The antibody Fv covered a surface of a bacterial DUF2442 domain-containing protein made of strands, adjoining loops and part of a helix, where acidic side chains lay beside a hydrophobic patch. All structures, and all judgments of whether a mutation strengthened, weakened or preserved binding, were computed rather than measured.

Target sequence: MDRATPLIRSVATPAHARVSIDASDGNRYEADLSSLSAVYCFPPDAAEWSRVSIDSDGLALVWASGFEVHVDQIIGLATRAEPIASRMVRS

Starting design: VH: EVQLQQSGAELVKPGASVKLSCKASGYTFTDYYMHWVKQRPGRGLEWIGRIITGYGYTKYNLKFKSKATLTVDKPSSTAYMQLSSLTSEDSAVYYCARSFIFFGSSLDYWGQGTTLTVSS VL: QAVVTQESALTTSPGETVTLTCRSSTGAVAEDYSANWVQEKPRHLFTGLIGGTSNRFPGVPARFSGSLIGNKAALTITGAQTEDEAIYFCALVYQRVNVFGGGTKLTVL

Binder residues are prefixed HC (heavy chain) or LC (light chain), and unprefixed residues belong to the target. Numbering is sequential along each chain and follows no antibody scheme.

In the starting design, HC F102 and HC F103 in CDR-H3 covered the hydrophobic patch around L36, Y40, C41 and F67. HC K59 and LC R96 formed salt bridges with D55 and D57, while E68 engaged HC Y33, LC R96 and the CDR-H3 backbone. CDR-H2 lay against H70 and D72.

Trial 1 combined HC Y55F, LC E31D and LC N55G. Once these were in the sequence, predicted affinity was about unchanged, and the starting design was kept. HC F55 rested on D72 as the tyrosine had, suggesting that the hydroxyl was dispensable. The shorter LC D31 lost the salt bridge to R51 and only grazed A64, and LC G55 gave up the contact with Y40.

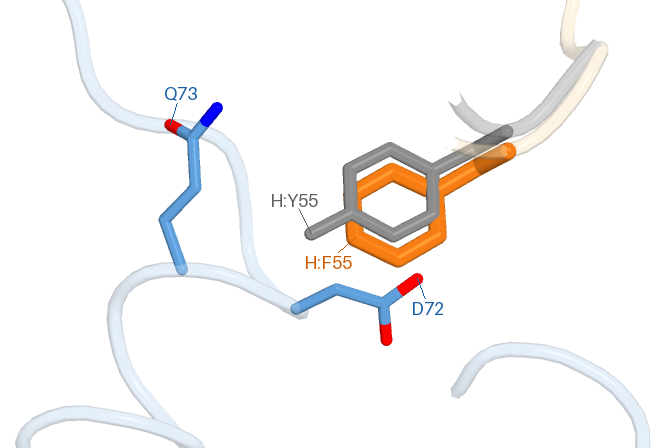
HC Y55F near target D72 and Q73, with the old side chain gray, the new one orange and target residues blue. Throughout, dashed lines are the polar contacts of just the one model drawn; a bond that most other predictions lack is treated as absent in the text.

In trial 2, HC I101L, HC F102Y and HC F103Y pushed predicted binding sharply downward. HC L101 stayed peripheral, and HC Y103 preserved the contacts with Y40, C41 and G66. HC Y102 kept L36, F67 and the backbone hydrogen bond to E68, but exchanged Q73 for V39 and V69. Burying hydroxyl groups in a hydrophobic patch may have been costly, although no mutation was tested alone.

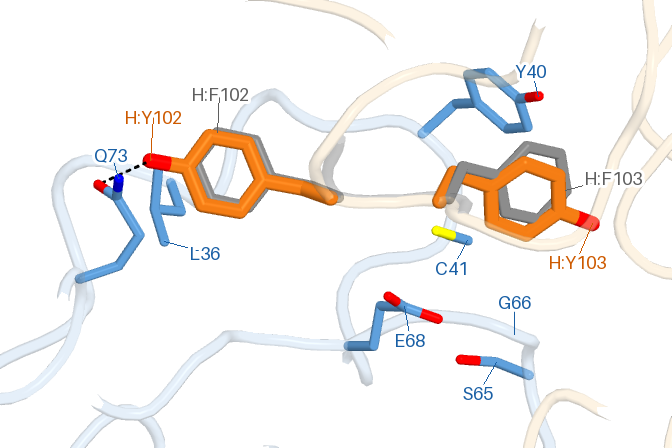
HC F102Y and HC F103Y with target L36, Y40, C41, G66, E68 and Q73.

Trial 3 placed HC K59H in the binder, giving a design predicted to bind less well than the best design so far. The lysine had paired with D55 and D57, whereas histidine made no lasting contact, and LC R96 also lost its salt bridge to D57. A shorter, mostly neutral side chain was probably a poor match for this acidic loop.

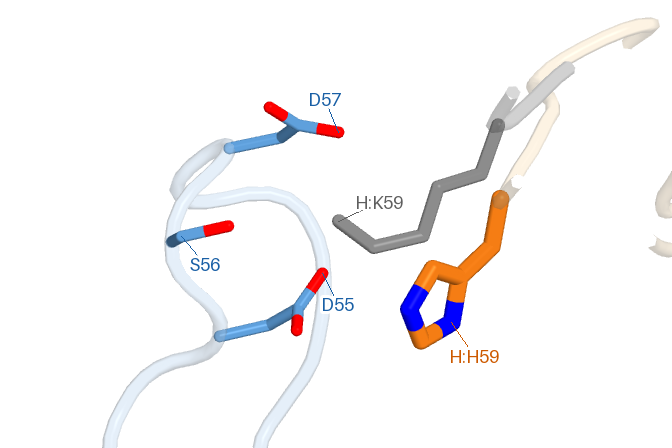
HC K59H beside target D55, S56 and D57.

Trial 4 evaluated HC Y55H, LC G52M and LC N55Q, and this binder was predicted to bind far more weakly. HC Y55 had rested on D72, LC N55 had rested on Y40, and LC G52 had brushed S65. The variant could not be placed reliably on the target, so its contacts offered no explanation.

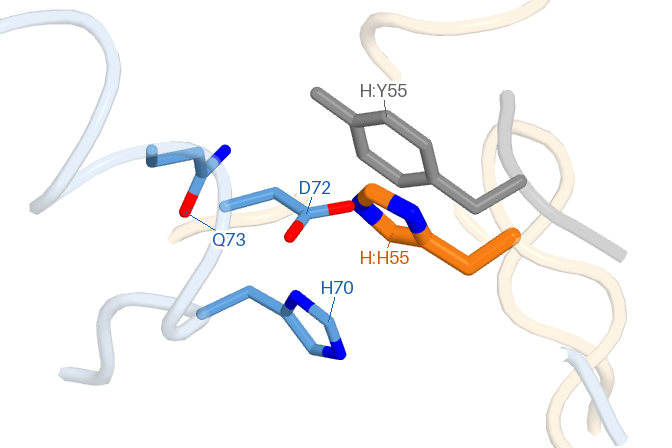
HC Y55H with target H70, D72 and Q73.

The binder bearing HC F102M, in trial 5, was predicted to hold the target far less well than the best design so far. The phenylalanine had nestled against L36, F67 and Q73 while its backbone hydrogen-bonded to that of E68. No dependable binding geometry emerged with methionine, suggesting that this position needed the shape and rigidity of the ring as well as hydrophobicity.

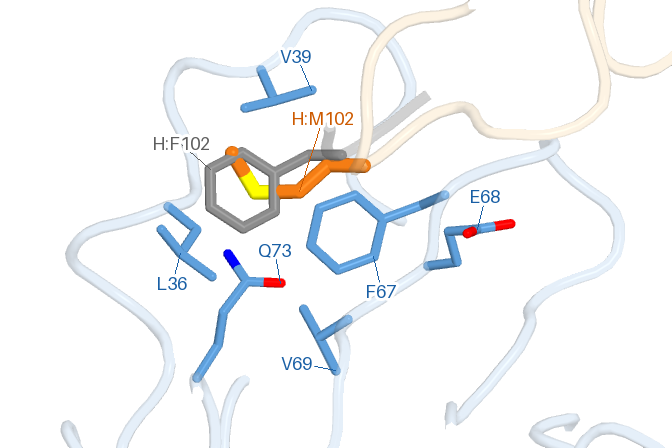
HC F102M among target L36, V39, F67, E68, V69 and Q73.

Once HC Y55W was introduced in trial 6, computed affinity stayed about level, and the mutation was not retained. Tryptophan lay against D72 like the tyrosine and added a hydrogen bond to it. That bond may have gained little over the ones both groups could make with water.

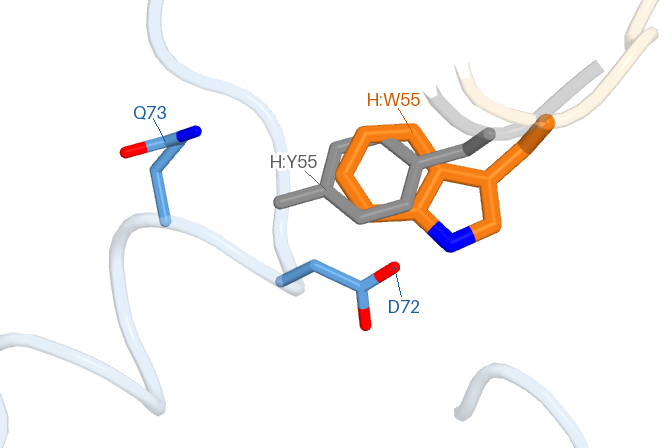
HC Y55W next to target D72 and Q73.

In trial 7, HC S105N, LC E31K and LC G52T drove predicted binding steeply downward. HC S105 and LC G52 had made only glancing contact with E68 and S65, respectively, and LC E31 had paired with R51. Repulsion between the new lysine and R51, or crowding at the two small positions, was plausible, but the modelled complex was too uncertain to tell.

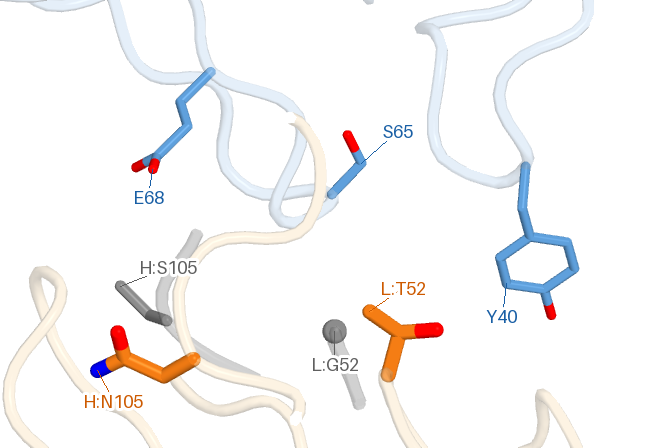
LC G52T and HC S105N with target Y40, S65 and E68.

Trial 8 put HC Y55D and LC G52D in the binder, making it a much poorer one by prediction. The original residues had lain against D72 and close to S65, respectively, and the variant had no reliable placement. Added carboxylates may have been repelled by the acidic surface, although loss of the glycine could also have been responsible.

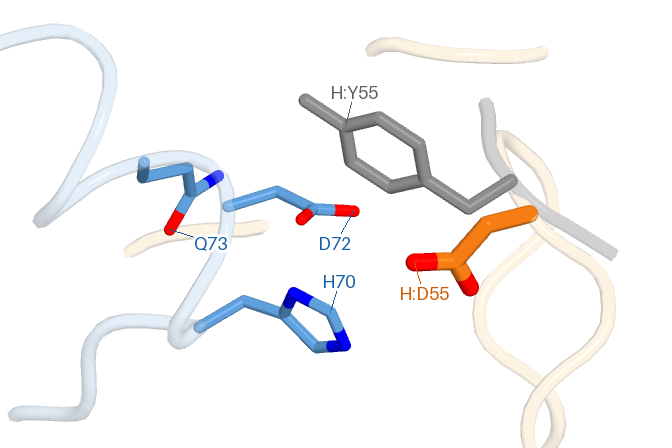
HC Y55D near target H70, D72 and Q73.

Trial 9 evaluated HC Y57N. This binder was expected to bind about as strongly as the best design so far, which remained the starting design. The tyrosine had hydrogen-bonded to T5 and D72 and leaned on T5 and H70. Asparagine instead touched L59 and hydrogen-bonded to H70, apparently an even exchange.

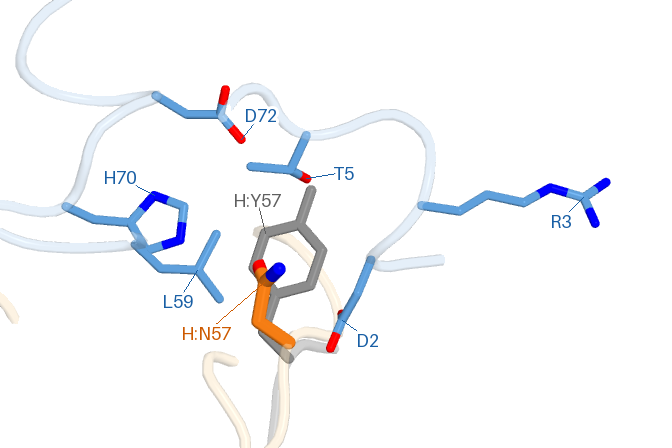
HC Y57N with target T5, L59, H70 and D72.

With HC I101R and LC E31D in the sequence in trial 10, predicted affinity was higher, and both were carried forward. The contacts did not explain the gain. HC R101, like the isoleucine, only skimmed E68 and Q73, and LC D31 again traded the R51 salt bridge for a faint contact with A64. Positive charge near an acidic surface may have helped, but the arginine was not tested alone.

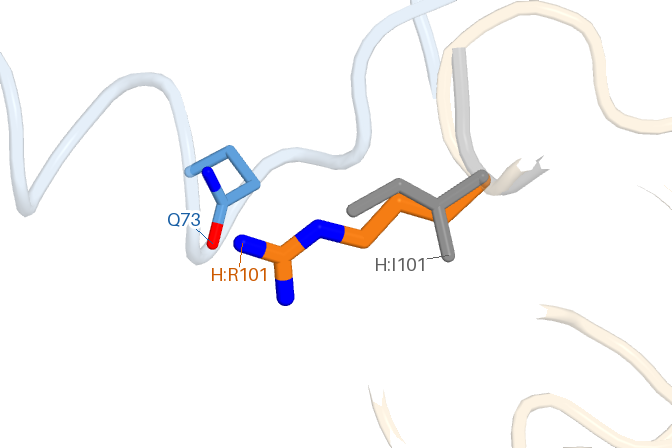
HC I101R beside target Q73.

In trial 11, HC I52L pushed predicted binding upward and was retained. In the preceding design the isoleucine had scarcely reached H70, whereas leucine settled against it, presumably because its branch point lies farther from the backbone. Elsewhere, HC R50 gained a salt bridge to E68 and LC R96 gained contact with A60.

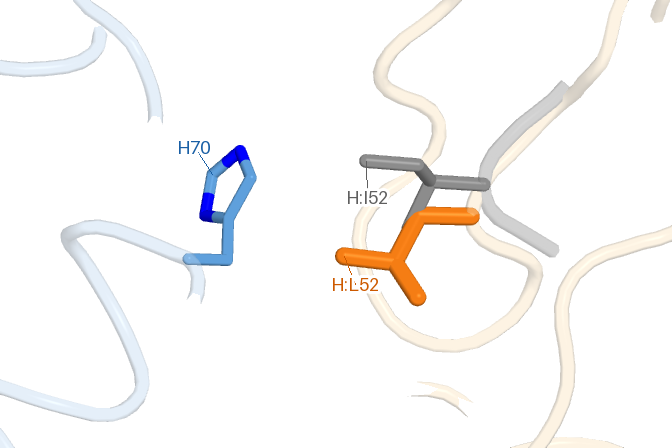
HC I52L beside target H70.

Trial 12 placed HC S106F and LC Q95D in the binder, which was predicted to be on par with the best design so far, so neither was kept. HC F106 grazed Y40, where serine had made no stable contact. LC D95 exchanged the glutamine's contact with D55 for packing and hydrogen bonds with S56. These gains may have been offset elsewhere, as HC R50 lost its salt bridge to E68 and HC K59 lost its bonds to D55 and S56.

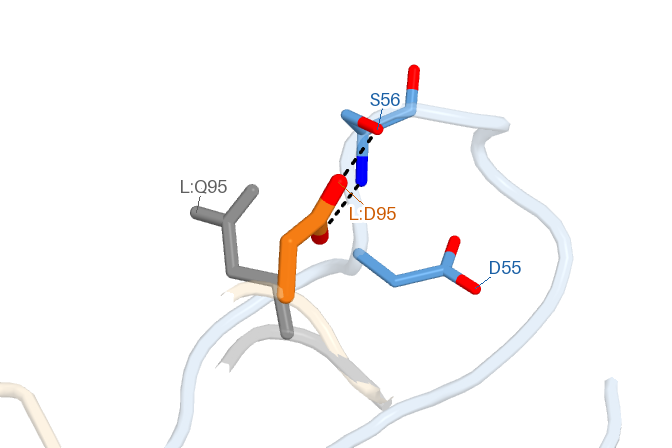
LC Q95D with target D55 and S56.

Trial 13 evaluated HC Y33Q, HC Y55G and LC R56K. Modelled binding was about as strong as before, and the set was not adopted. HC Q33 preserved the tyrosine's hydrogen bond to E68, although the HC R50 salt bridge to that residue disappeared. HC G55 left D72 and only brushed R3, and LC K56 lost a marginal contact with Y40. A ring at HC position 55 therefore appeared unnecessary, at least in this combination.

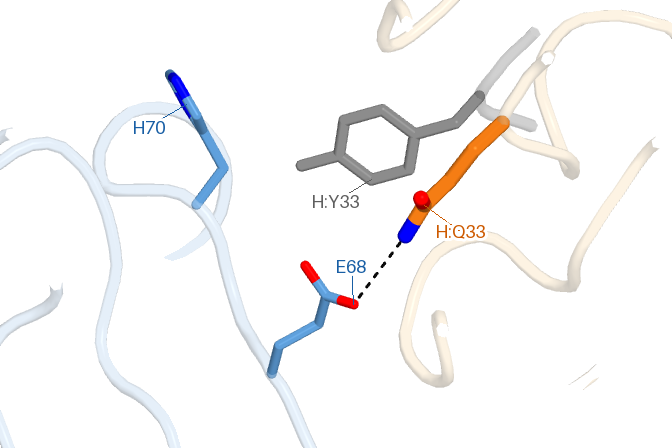
HC Y33Q near target E68 and H70.

In trial 14, the binder bearing HC L52M, HC T53V and HC F103M was predicted to hold the target better, and it became the best design so far. HC M52 kept the contact with H70 and also reached Q73, while HC V53, like the threonine, made no persistent contact. HC M103 lay on V39, Y40 and C41, where the phenylalanine had most recently covered C41 and G66. The flexible methionines may have followed the surface more closely, but the gain could not be assigned to one mutation.

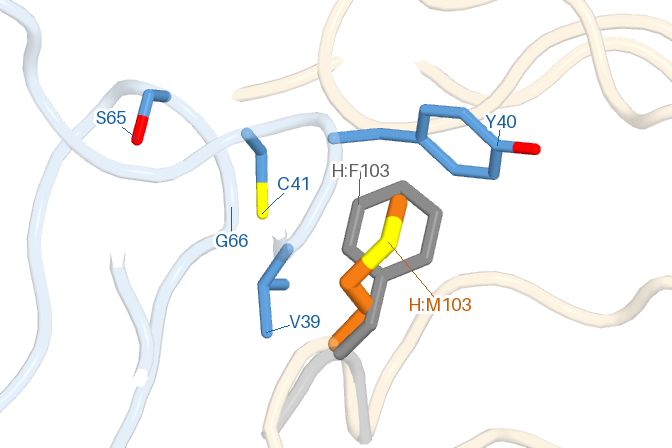
HC F103M with target V39, Y40, C41, S65 and G66.

Once HC Y33A, HC K59N and HC M103Y were introduced in trial 15, predicted affinity was far lower. No trustworthy complex was obtained. Alanine could not supply the side-chain hydrogen bond to E68, asparagine lacked the charge to pair with D55 and D57, and tyrosine replaced the methionine that had covered V39, Y40 and C41. Any of these changes could have contributed.

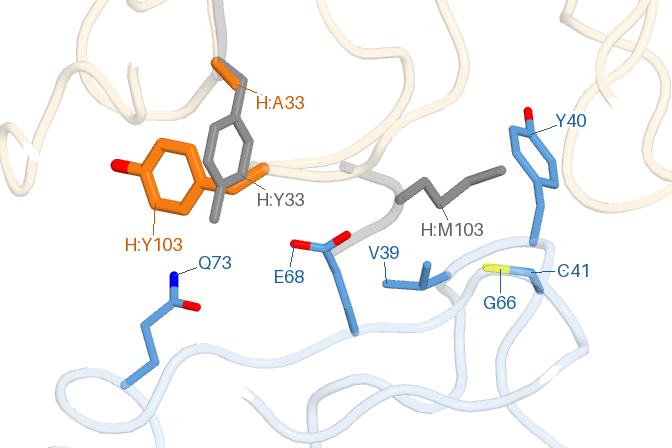
HC M103Y and HC Y33A, laid onto the earlier design's pose, with target V39, Y40, C41 and E68.

In trial 16, LC G52Y pushed predicted binding far downward and was discarded. Glycine had only skirted S65 and G66, whereas tyrosine pressed against both and against C41, and hydrogen-bonded to the G66 backbone. However, LC P58 lost contact with Y40, LC Q95 with S56 and LC R96 with A60. The added bulk probably shifted the light chain, consistent with the large predicted losses in every combination that replaced this glycine.

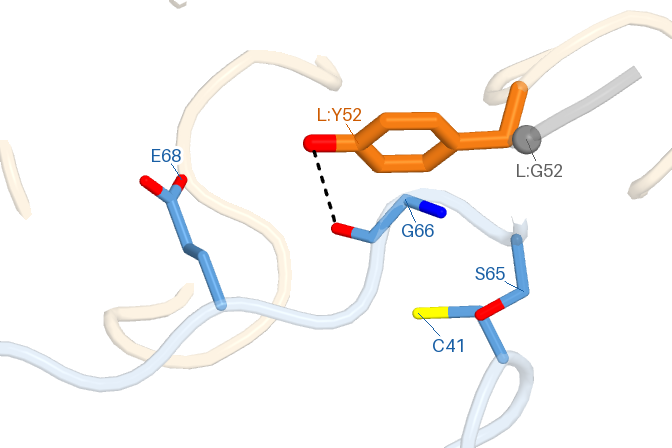
LC G52Y with target C41, S65, G66 and E68.

The best design overall came from trial 14 and carried HC I52M, HC T53V, HC I101R, HC F103M and LC E31D relative to the start. It was predicted to bind far better than the starting design, and its interface was modelled with confidence.

Final design: VH: EVQLQQSGAELVKPGASVKLSCKASGYTFTDYYMHWVKQRPGRGLEWIGRIMVGYGYTKYNLKFKSKATLTVDKPSSTAYMQLSSLTSEDSAVYYCARSFRFMGSSLDYWGQGTTLTVSS VL: QAVVTQESALTTSPGETVTLTCRSSTGAVADDYSANWVQEKPRHLFTGLIGGTSNRFPGVPARFSGSLIGNKAALTITGAQTEDEAIYFCALVYQRVNVFGGGTKLTVL

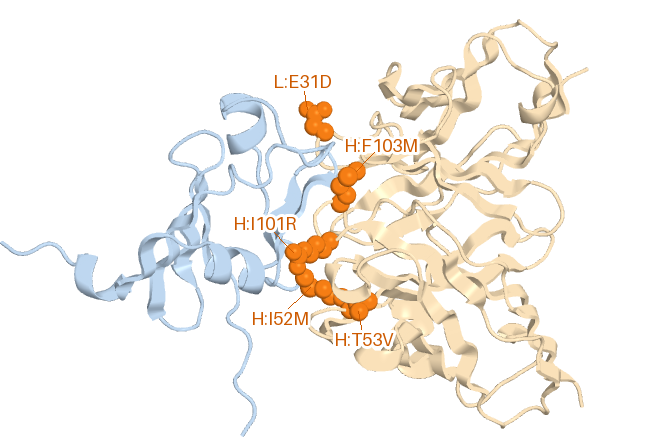
The whole final complex, with the target pale blue, the binder pale orange and side chains that differ from the start as orange spheres.

Against this target, the predictions favored nonpolar side chains on the hydrophobic patch: phenylalanine at HC 102 against L36, V39, F67 and V69, and methionine or phenylalanine at HC 103. At HC 52, over H70, leucine outperformed isoleucine, and methionine was part of a further predicted gain. The acidic residues D55, D57 and E68 were met by positive charges from HC K59, LC R96 and HC R50, of which only the lysine was tested by mutation. E68 also made hydrogen bonds with the CDR-H3 backbone and a polar side chain at HC 33. Arginine at HC 101 was favored together with LC D31, while HC 55 and HC 57 tolerated some variation without benefit. The predictions argued against replacing HC F102, removing the charge of HC K59 or adding a side chain at LC G52, and, less certainly, against tyrosine at HC 103, which appeared only in combinations.